Student: What surface does this nanobody cover on its target, bis(5'-nucleosyl)-tetraphosphatase [asymmetrical]?

Tutor: It spans an acidic loop near the N-terminus, neighboring strands and loops, and the C-terminal helix. The structures and binding changes we discuss all come from a computational model, with nothing measured.

Student: The target sequence is MPEIREKSCGIVLVNRGENDDSEVKFLLLHYPQGHFDFAKGHIEAGETELETAARELQEETGISEIEFYEGFREKISYQFRYEGKMIYKDVYFFIAETHETNVVLSHEHQGSGWFAYEEARKKITFDQSRKVLEKAHEYLVK

The starting nanobody is DVQLQASGGGSVQAGGSLRLSCVASQNFLKNYDVGWYRQVPGSQRERVALIRFSKITYAGSVEGRFTISRDNAKNSIYLQMNNLKPEDSAVYYCRARRLNAYWGQGTQVTVSS

Structure prediction before any mutation:
């Protein structure tokens, strides 16, 4: 059976607020299909994973000033059939921080929001993405 | 957990200088907000200097006299304190935060007239 592998990269994007005790907030997008998830998109020829993640974030939200955190790279995987082929898709997530909280959404998205950890965990639709958030949270509490 | 060890305090006459140091137990300071705070007995702890993301901010009372810096290779945070005044006397605490805040134990700075 023909097998196609697709690779995407995304960002668990955080903002630490202006005040000493501000809660760390996570950016979620409200996708046209109705689900909440992180910004992500397909890798293009010649891009690194971090370049892909940054480009997709900028395209979807307008946010460009970010700083990636080291030592976090989490994969989710799923497969589906499309036009007689089995497609195996991996999405690699990184953590980045921004001070830019104003989101300029591409017209494809229904909305966005900055959520504290527990609210973000409840809003995320898919279990695999929720696990990525949980692992990002574990990383950040260190 | 991150453990912070502050040092460099002492006694100095007004107009003098001191350099505070704070060493972290783990190599994770790069992605932390880092800052120096000070406290006089009977008062709340006051933020003196902060590095957040790539931005540095100072309390108005120390701007132009104090400089915060960090050396990620040495897991260290510094506060260079110049032209010290008696009102700068306090216990100085370093802080590092990503989600949880970690505090140094404090180092006493005493500035005499």
């Amino acid at each position: 059976m023909p097998e196609i592998r697709e690779k995407s990269c995304g960002i668990v994007l955080v903002n630490r607020g202006e005040n000493d005790d501000s809660e760390v907030k996570f950016l979620l997008l409200h996708y046209p299909q109705g689900h909440f998830d992180f910004a992500k998109g397909h890798i293009e020829a010649g891009e690194t994973e971090l370049e892909t993640a940054a480009r997709e974030l900028q395209e979807e939200t307008g946010i460009s000033e970010i700083e990636f955190y080291e030592g976090f790279r989490e994969k989710i995987s799923y497969q589906f059939r499309y036009e007689g082929k089995m497609i195996y898709k991996d999405v690699y997530f990184f953590i980045a921080e921004t001070h830019e909280t104003n989101v300029v959404l591409s017209h494809e998205h229904q909305g966005s929001g900055w959520f504290a950890y527990e609210e973000a965990r409840k809003k995320i639709t898919f279990d695999q993405s929720r696990k990525v958030l949980e692992k990002a949270h574990e990383y950040l509490v260190k | 957990d991150v453990q912070l060890q502050a040092s460099g305090g002492g006694s100095v006459q007004a107009g003098g200088s001191l350099r505070l140091s704070c060493v972290a137990s783990q190599n994770f300071l790069k992605n932390y907000d880092v800052g120096w705070y000070r406290q006089v007995p009977g008062s709340q702890r006051e933020r003196v200097a902060l590095i957040r993301f790539s931005k540095i901010t100072y309390a108005g009372s120390v701007e132009g006299r104090f400089t915060i810096s960090r050396d990620n290779a040495k897991n260290s945070i510094y506060l260079q304190m110049n032209n010290l005044k008696p009102e700068d006397s306090a216990v100085y605490y370093c802080r590092a935060r990503r989600l949880n805040a970690y505090w140094g134990q404090g180092t006493q700075v005493t500035v005499s007239s």

Numbering is sequential along each chain, with no antibody scheme, and each variant is compared with the template, the best design so far. What happens with R to L at position 97, in CDR3?

Tutor: The binder's R97 hydrogen-bonds through its backbone to the target's R16, and also bonds to the backbone of target S22. The predicted effect is negative. The model cannot place this variant reliably, perhaps because leucine lacks the reach and polar tip this loop suits.

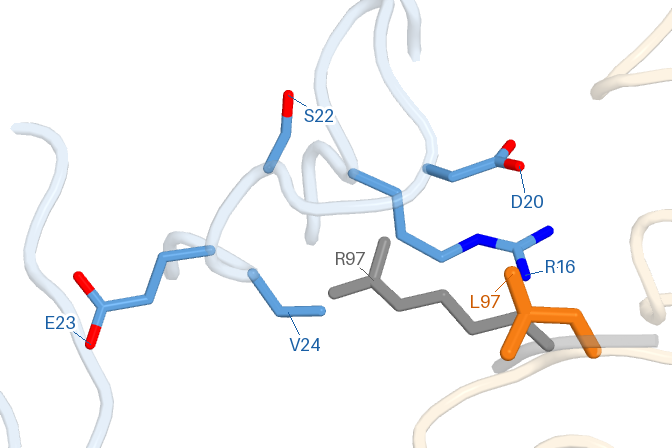
R to L at binder position 97 near target R16, D20 and S22, with the old side chain gray, the new one orange and target residues blue. Only one of the repeated predictions is pictured each time, with dashes for its possible hydrogen bonds; the text follows the consensus of the predictions, so the two can differ.

Student: What about F to D at position 53, in CDR2?

Tutor: The ring lies against the target's E65, I66, E67, E97, T98 and H99. With aspartate, the nanobody is much less likely to bind, by the model. No dependable pose emerges; plausibly a broad contact is lost and the new charge repels the glutamates.

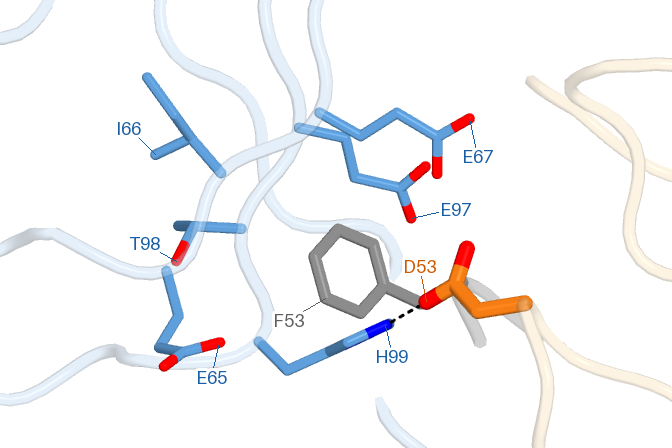
F to D at binder position 53, with target E65, E67, E97 and H99.

Student: And N to D at position 31, in CDR1?

Tutor: The asparagine rests on target Y69, and its backbone bonds to target R16. Here the predicted effect is positive, so this becomes the template. Aspartate keeps Y69, loses the R16 bond and hydrogen-bonds to target Y139, while binder R52 gains a salt bridge to target E97. These may help, though an amide could also bond to tyrosine, so the reason is uncertain.

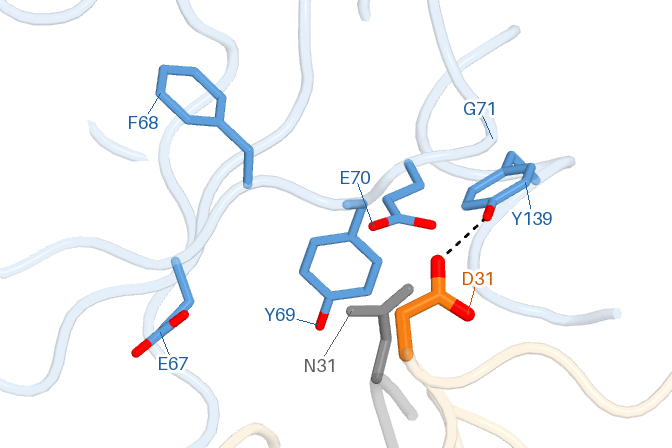
N to D at binder position 31, with target Y69, E70 and Y139.

Student: Suppose we combine D to N at position 31, D to N at position 33 and F to R at position 53.

Tutor: On the target, position 31 touches Y69 and Y139, position 33 forms a salt bridge with R16, and position 53 meets E67, Y69 and E97. The predicted effect is strongly negative. The complex has no trustworthy arrangement, and we cannot single out one substitution as the cause.

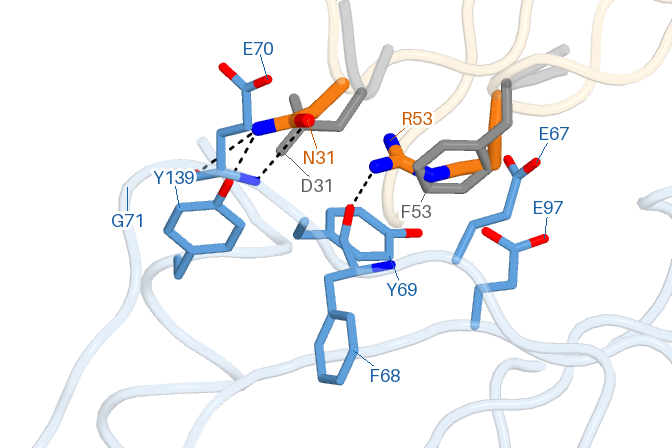
F to R at binder position 53 and D to N at position 31, with target E67, Y69, E97 and Y139.

Student: What does L to F at position 99, in CDR3, do?

Tutor: Leucine nestles against the target's V24, L140 and V141, with a backbone bond to L140. The predicted effect is about neutral, and the template stays. The ring additionally reaches target F26 and H137, but that backbone bond goes, as does one from binder N100 to target V141. Gains and losses may cancel.

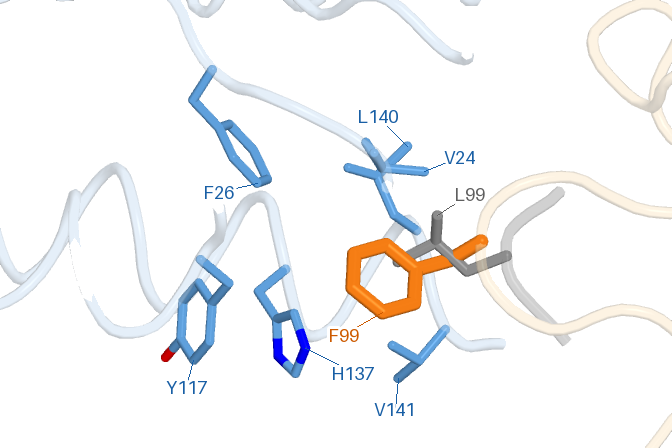
L to F at binder position 99, with target V24, F26, H137, L140 and V141.

Student: How about K to S at position 55, in CDR2?

Tutor: The lysine only grazes target H99. By the model, the variant is less likely to bind. Serine makes no lasting contact, and a long, positive side chain may be more useful near this acidic surface.

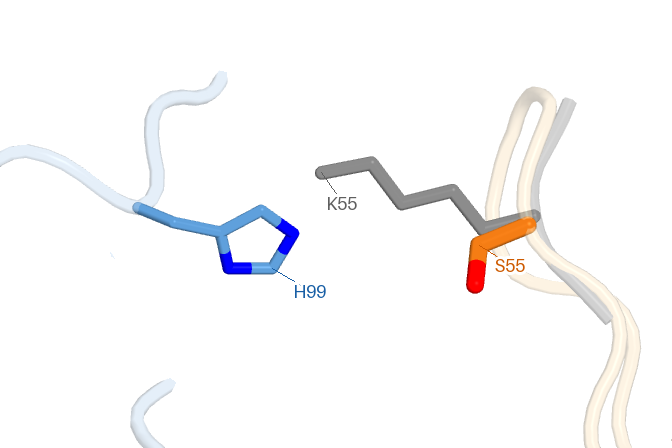
K to S at binder position 55, with target H99.

Student: Take L to R at position 29, S to G at position 54 and R to Q at position 98 together.

Tutor: Binder L29 brushes target Y139, and binder S54 hydrogen-bonds to target E67. Binder R98 touches the target's R16 and Y69 and bonds to Y139 and K142 at the helix end. This combination has a large negative predicted effect. Its pose is unresolved; losing the polar bonds could matter, but the substitutions cannot be separated.

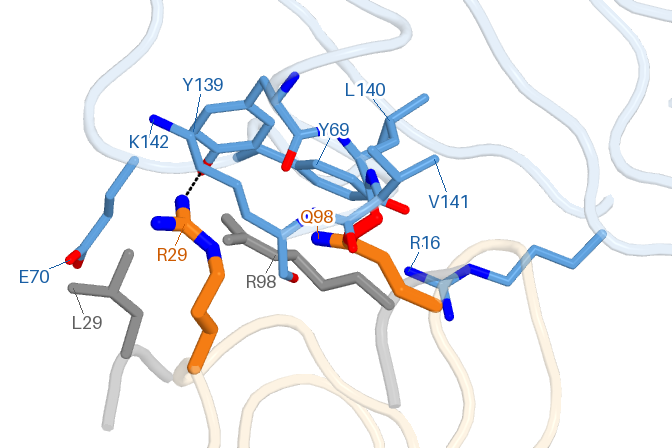
R to Q at binder position 98 and L to R at position 29, with target R16, Y69, Y139 and K142.

Student: And D to G at position 33, in CDR1?

Tutor: That aspartate has the salt bridge to target R16. The variant is far more likely to bind, by the model, and becomes the template. Glycine makes no steady contact, but the surroundings rearrange. Target D20 leaves the binder's framework residues Y37 and R47 for its L50 and R52, and binder R95 pairs with target D21. Removing an acid probably lets the acidic loop settle closer, outweighing the lost bridge.

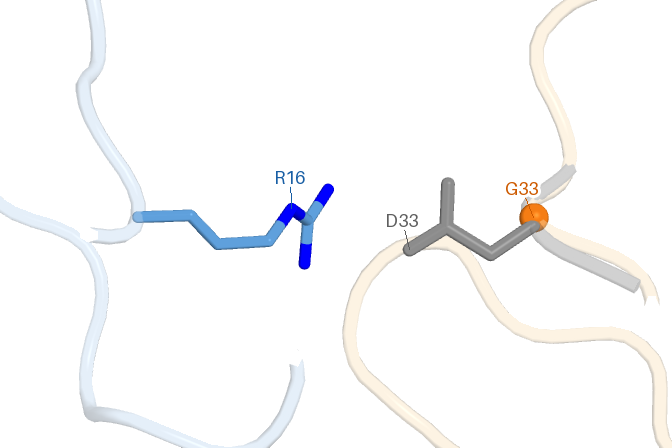
D to G at binder position 33, with target R16.

Student: What of D to N at position 31, G to E at position 33 and T to K at position 57?

Tutor: Position 31 contacts the target's Y69 and Y139, while the other two have no regular partner. The predicted effect is strongly negative. Asparagine keeps both tyrosines and lysine skims target E18, but glutamate sits near the like charge of target D20, which returns to binder Y37 and R47. Repulsion fits the previous variant, although this one does not isolate it.

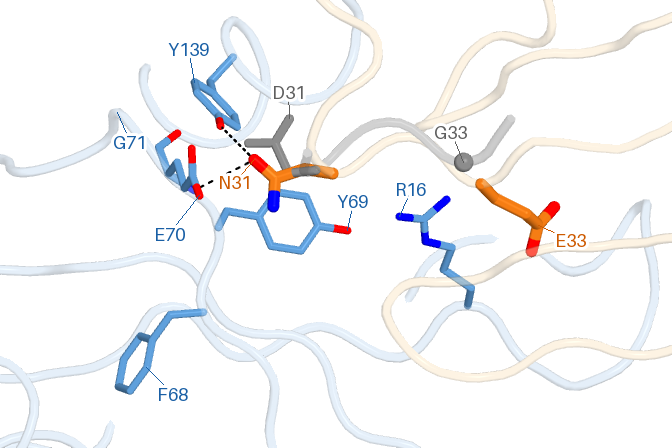
D to N at binder position 31 and G to E at position 33, with target R16, Y69 and Y139.

Student: Consider F to M at position 53, K to R at position 55 and L to F at position 99.

Tutor: On the target, position 53 covers E67, Y69 and E97, position 55 lightly touches H99, and position 99 meets V24, L140 and V141. Together they have a positive predicted effect, and all enter the template. Methionine keeps the same partners, arginine forms a salt bridge with target E18 and a hydrogen bond with H99, and phenylalanine adds target F26 and H137. Either expansion could help, but this variant cannot apportion credit.

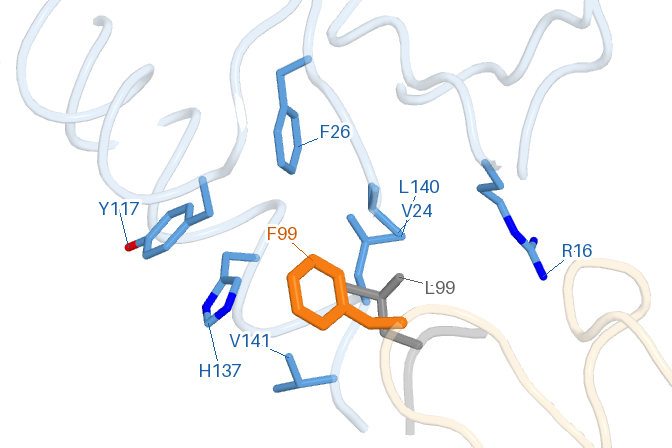
L to F at binder position 99, with target V24, F26, H137, L140 and V141.

Student: What happens with R to K at position 98, in CDR3?

Tutor: Arginine bonds to the backbone of the target's Y139, L140 and K142, and to the Y139 side chain. Lysine leaves the nanobody much less likely to bind, by the model. It stays against the helix and touches target R16 and Y69, but of those bonds it keeps only the one to the Y139 backbone. Charge alone seems insufficient: arginine's branched tip can serve several acceptors at once.

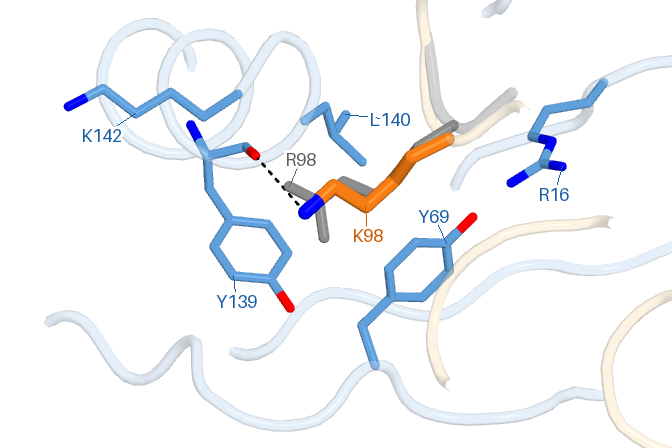
R to K at binder position 98, with target Y139, L140 and K142.

Student: And F to D at position 99?

Tutor: The ring occupies the patch formed by the target's V24, F26, H137, L140 and V141. The predicted effect is negative and large. The model finds no convincing placement, probably because burying a charge against mostly nonpolar side chains is costly.

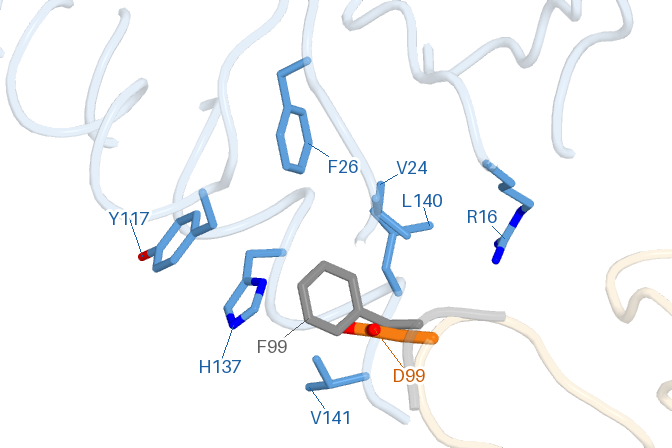
F to D at binder position 99, with target V24, F26, L140 and V141.

Student: How does R to Q at position 97 fare?

Tutor: Binder R97 now forms a salt bridge with target D20, bonds to the backbone of D20 and S22, and uses its own backbone to bond to target R16. By the model, the variant is far less likely to bind. Glutamine retains only a faint contact with R16. As leucine also fares poorly, this site seems to need arginine's length and charge.

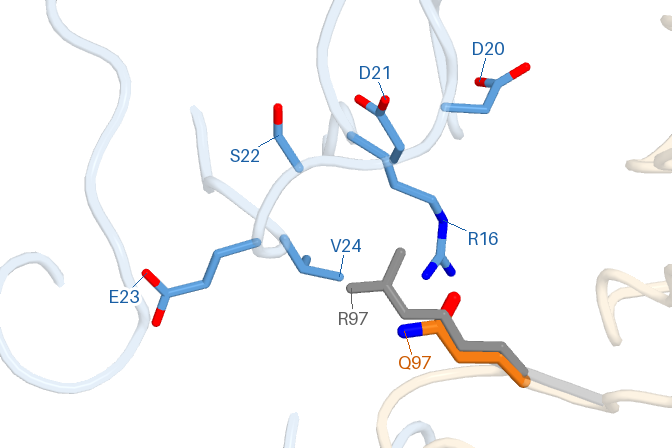
R to Q at binder position 97, with target R16, D20 and S22.

Student: What about D to N at position 31, M to F at position 53 and F to L at position 99?

Tutor: On the target, position 31 contacts R16, Y69 and Y139, position 53 covers E67, Y69 and E97, and position 99 fills the nonpolar patch. A strongly negative predicted effect follows. Position 53 keeps its partners, asparagine trades R16 for the backbone of target E70, and leucine loses target F26 and H137. The reduced coverage may contribute, but the causes are entangled.

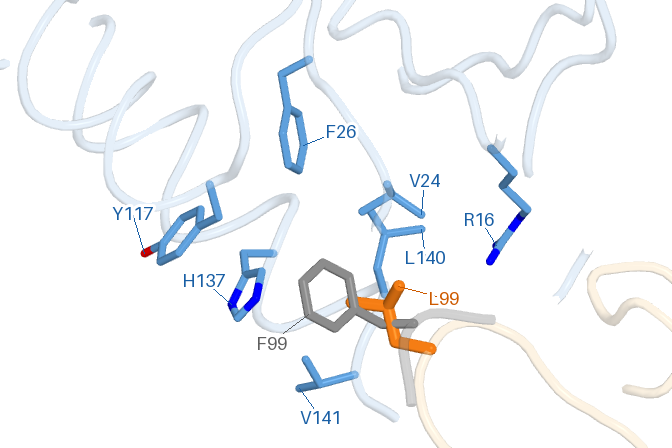
F to L at binder position 99, with target V24, F26, H137 and L140.

Student: And F to L at position 99 alone?

Tutor: The ring again starts against the target's V24, F26, H137, L140 and V141. This variant is much less likely to bind, by the model. Leucine regains a backbone bond to L140 but misses F26 and H137, and binder R52 loses bonds to target G17 and H99. Since these residues performed alike in an earlier template, the ring's value apparently depends on the rest of the interface.

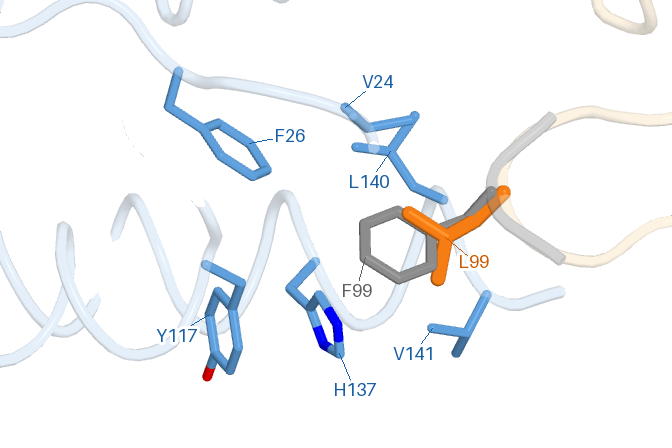
F to L at binder position 99 on its own, with target F26, H137, L140 and V141.

Student: What does K to N at position 30, in CDR1, do?

Tutor: In this template the lysine has just a glancing contact with target E70. The predicted effect is positive, and the substitution is carried forward. Asparagine has no stable partner, so the contacts do not explain the gain.

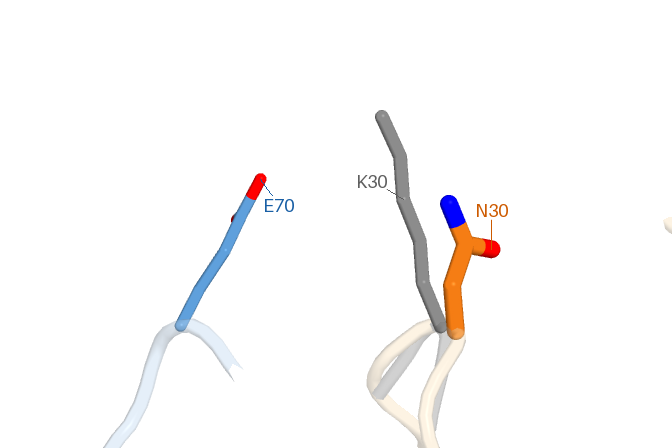
K to N at binder position 30, with target E70.

Student: And Y to A at position 102, in CDR3?

Tutor: The tyrosine only brushes target V141. For alanine, the predicted effect is strongly negative. No reliable pose results, which so light a contact hardly explains; the ring might support the shape of CDR3.

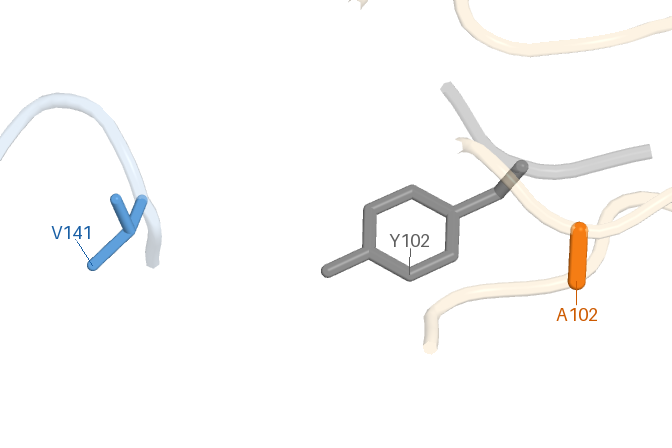
Y to A at binder position 102, laid onto the template's pose, with target V141.

Student: Which design comes out best overall?

Tutor: The template with N30, D31, G33, M53, R55 and F99. It has a confidently predicted interface and is far more likely to bind than the start, by the model.

Its sequence is DVQLQASGGGSVQAGGSLRLSCVASQNFLNDYGVGWYRQVPGSQRERVALIRMSRITYAGSVEGRFTISRDNAKNSIYLQMNNLKPEDSAVYYCRARRFNAYWGQGTQVTVSS

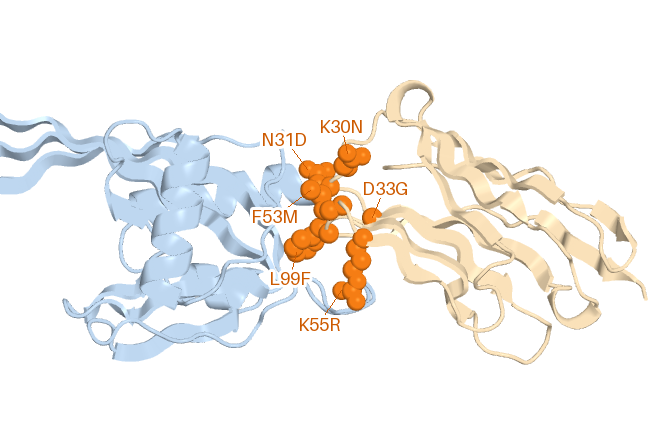
The whole final complex, with the target pale blue, the binder pale orange and side chains that differ from the start as orange spheres.

Student: So what does this target want from a binder?

Tutor: The predictions favor arginine at binder position 97 for the acidic loop, arginine at 98 for the backbone at the helix end, and, in the later templates, phenylalanine at 99 for the nonpolar patch. Around these they favor aspartate at 31 beside the target's tyrosines, glycine at 33, methionine or phenylalanine at 53, and a long basic side chain at 55. Binder R52 and R95 also hold target D20, though neither is varied. Asparagine at 30 and tyrosine at 102 are preferred for less evident reasons. The predictions argue against acids at 33, 53 and 99, and against shortening the side chains at 55, 97, 98 and 102.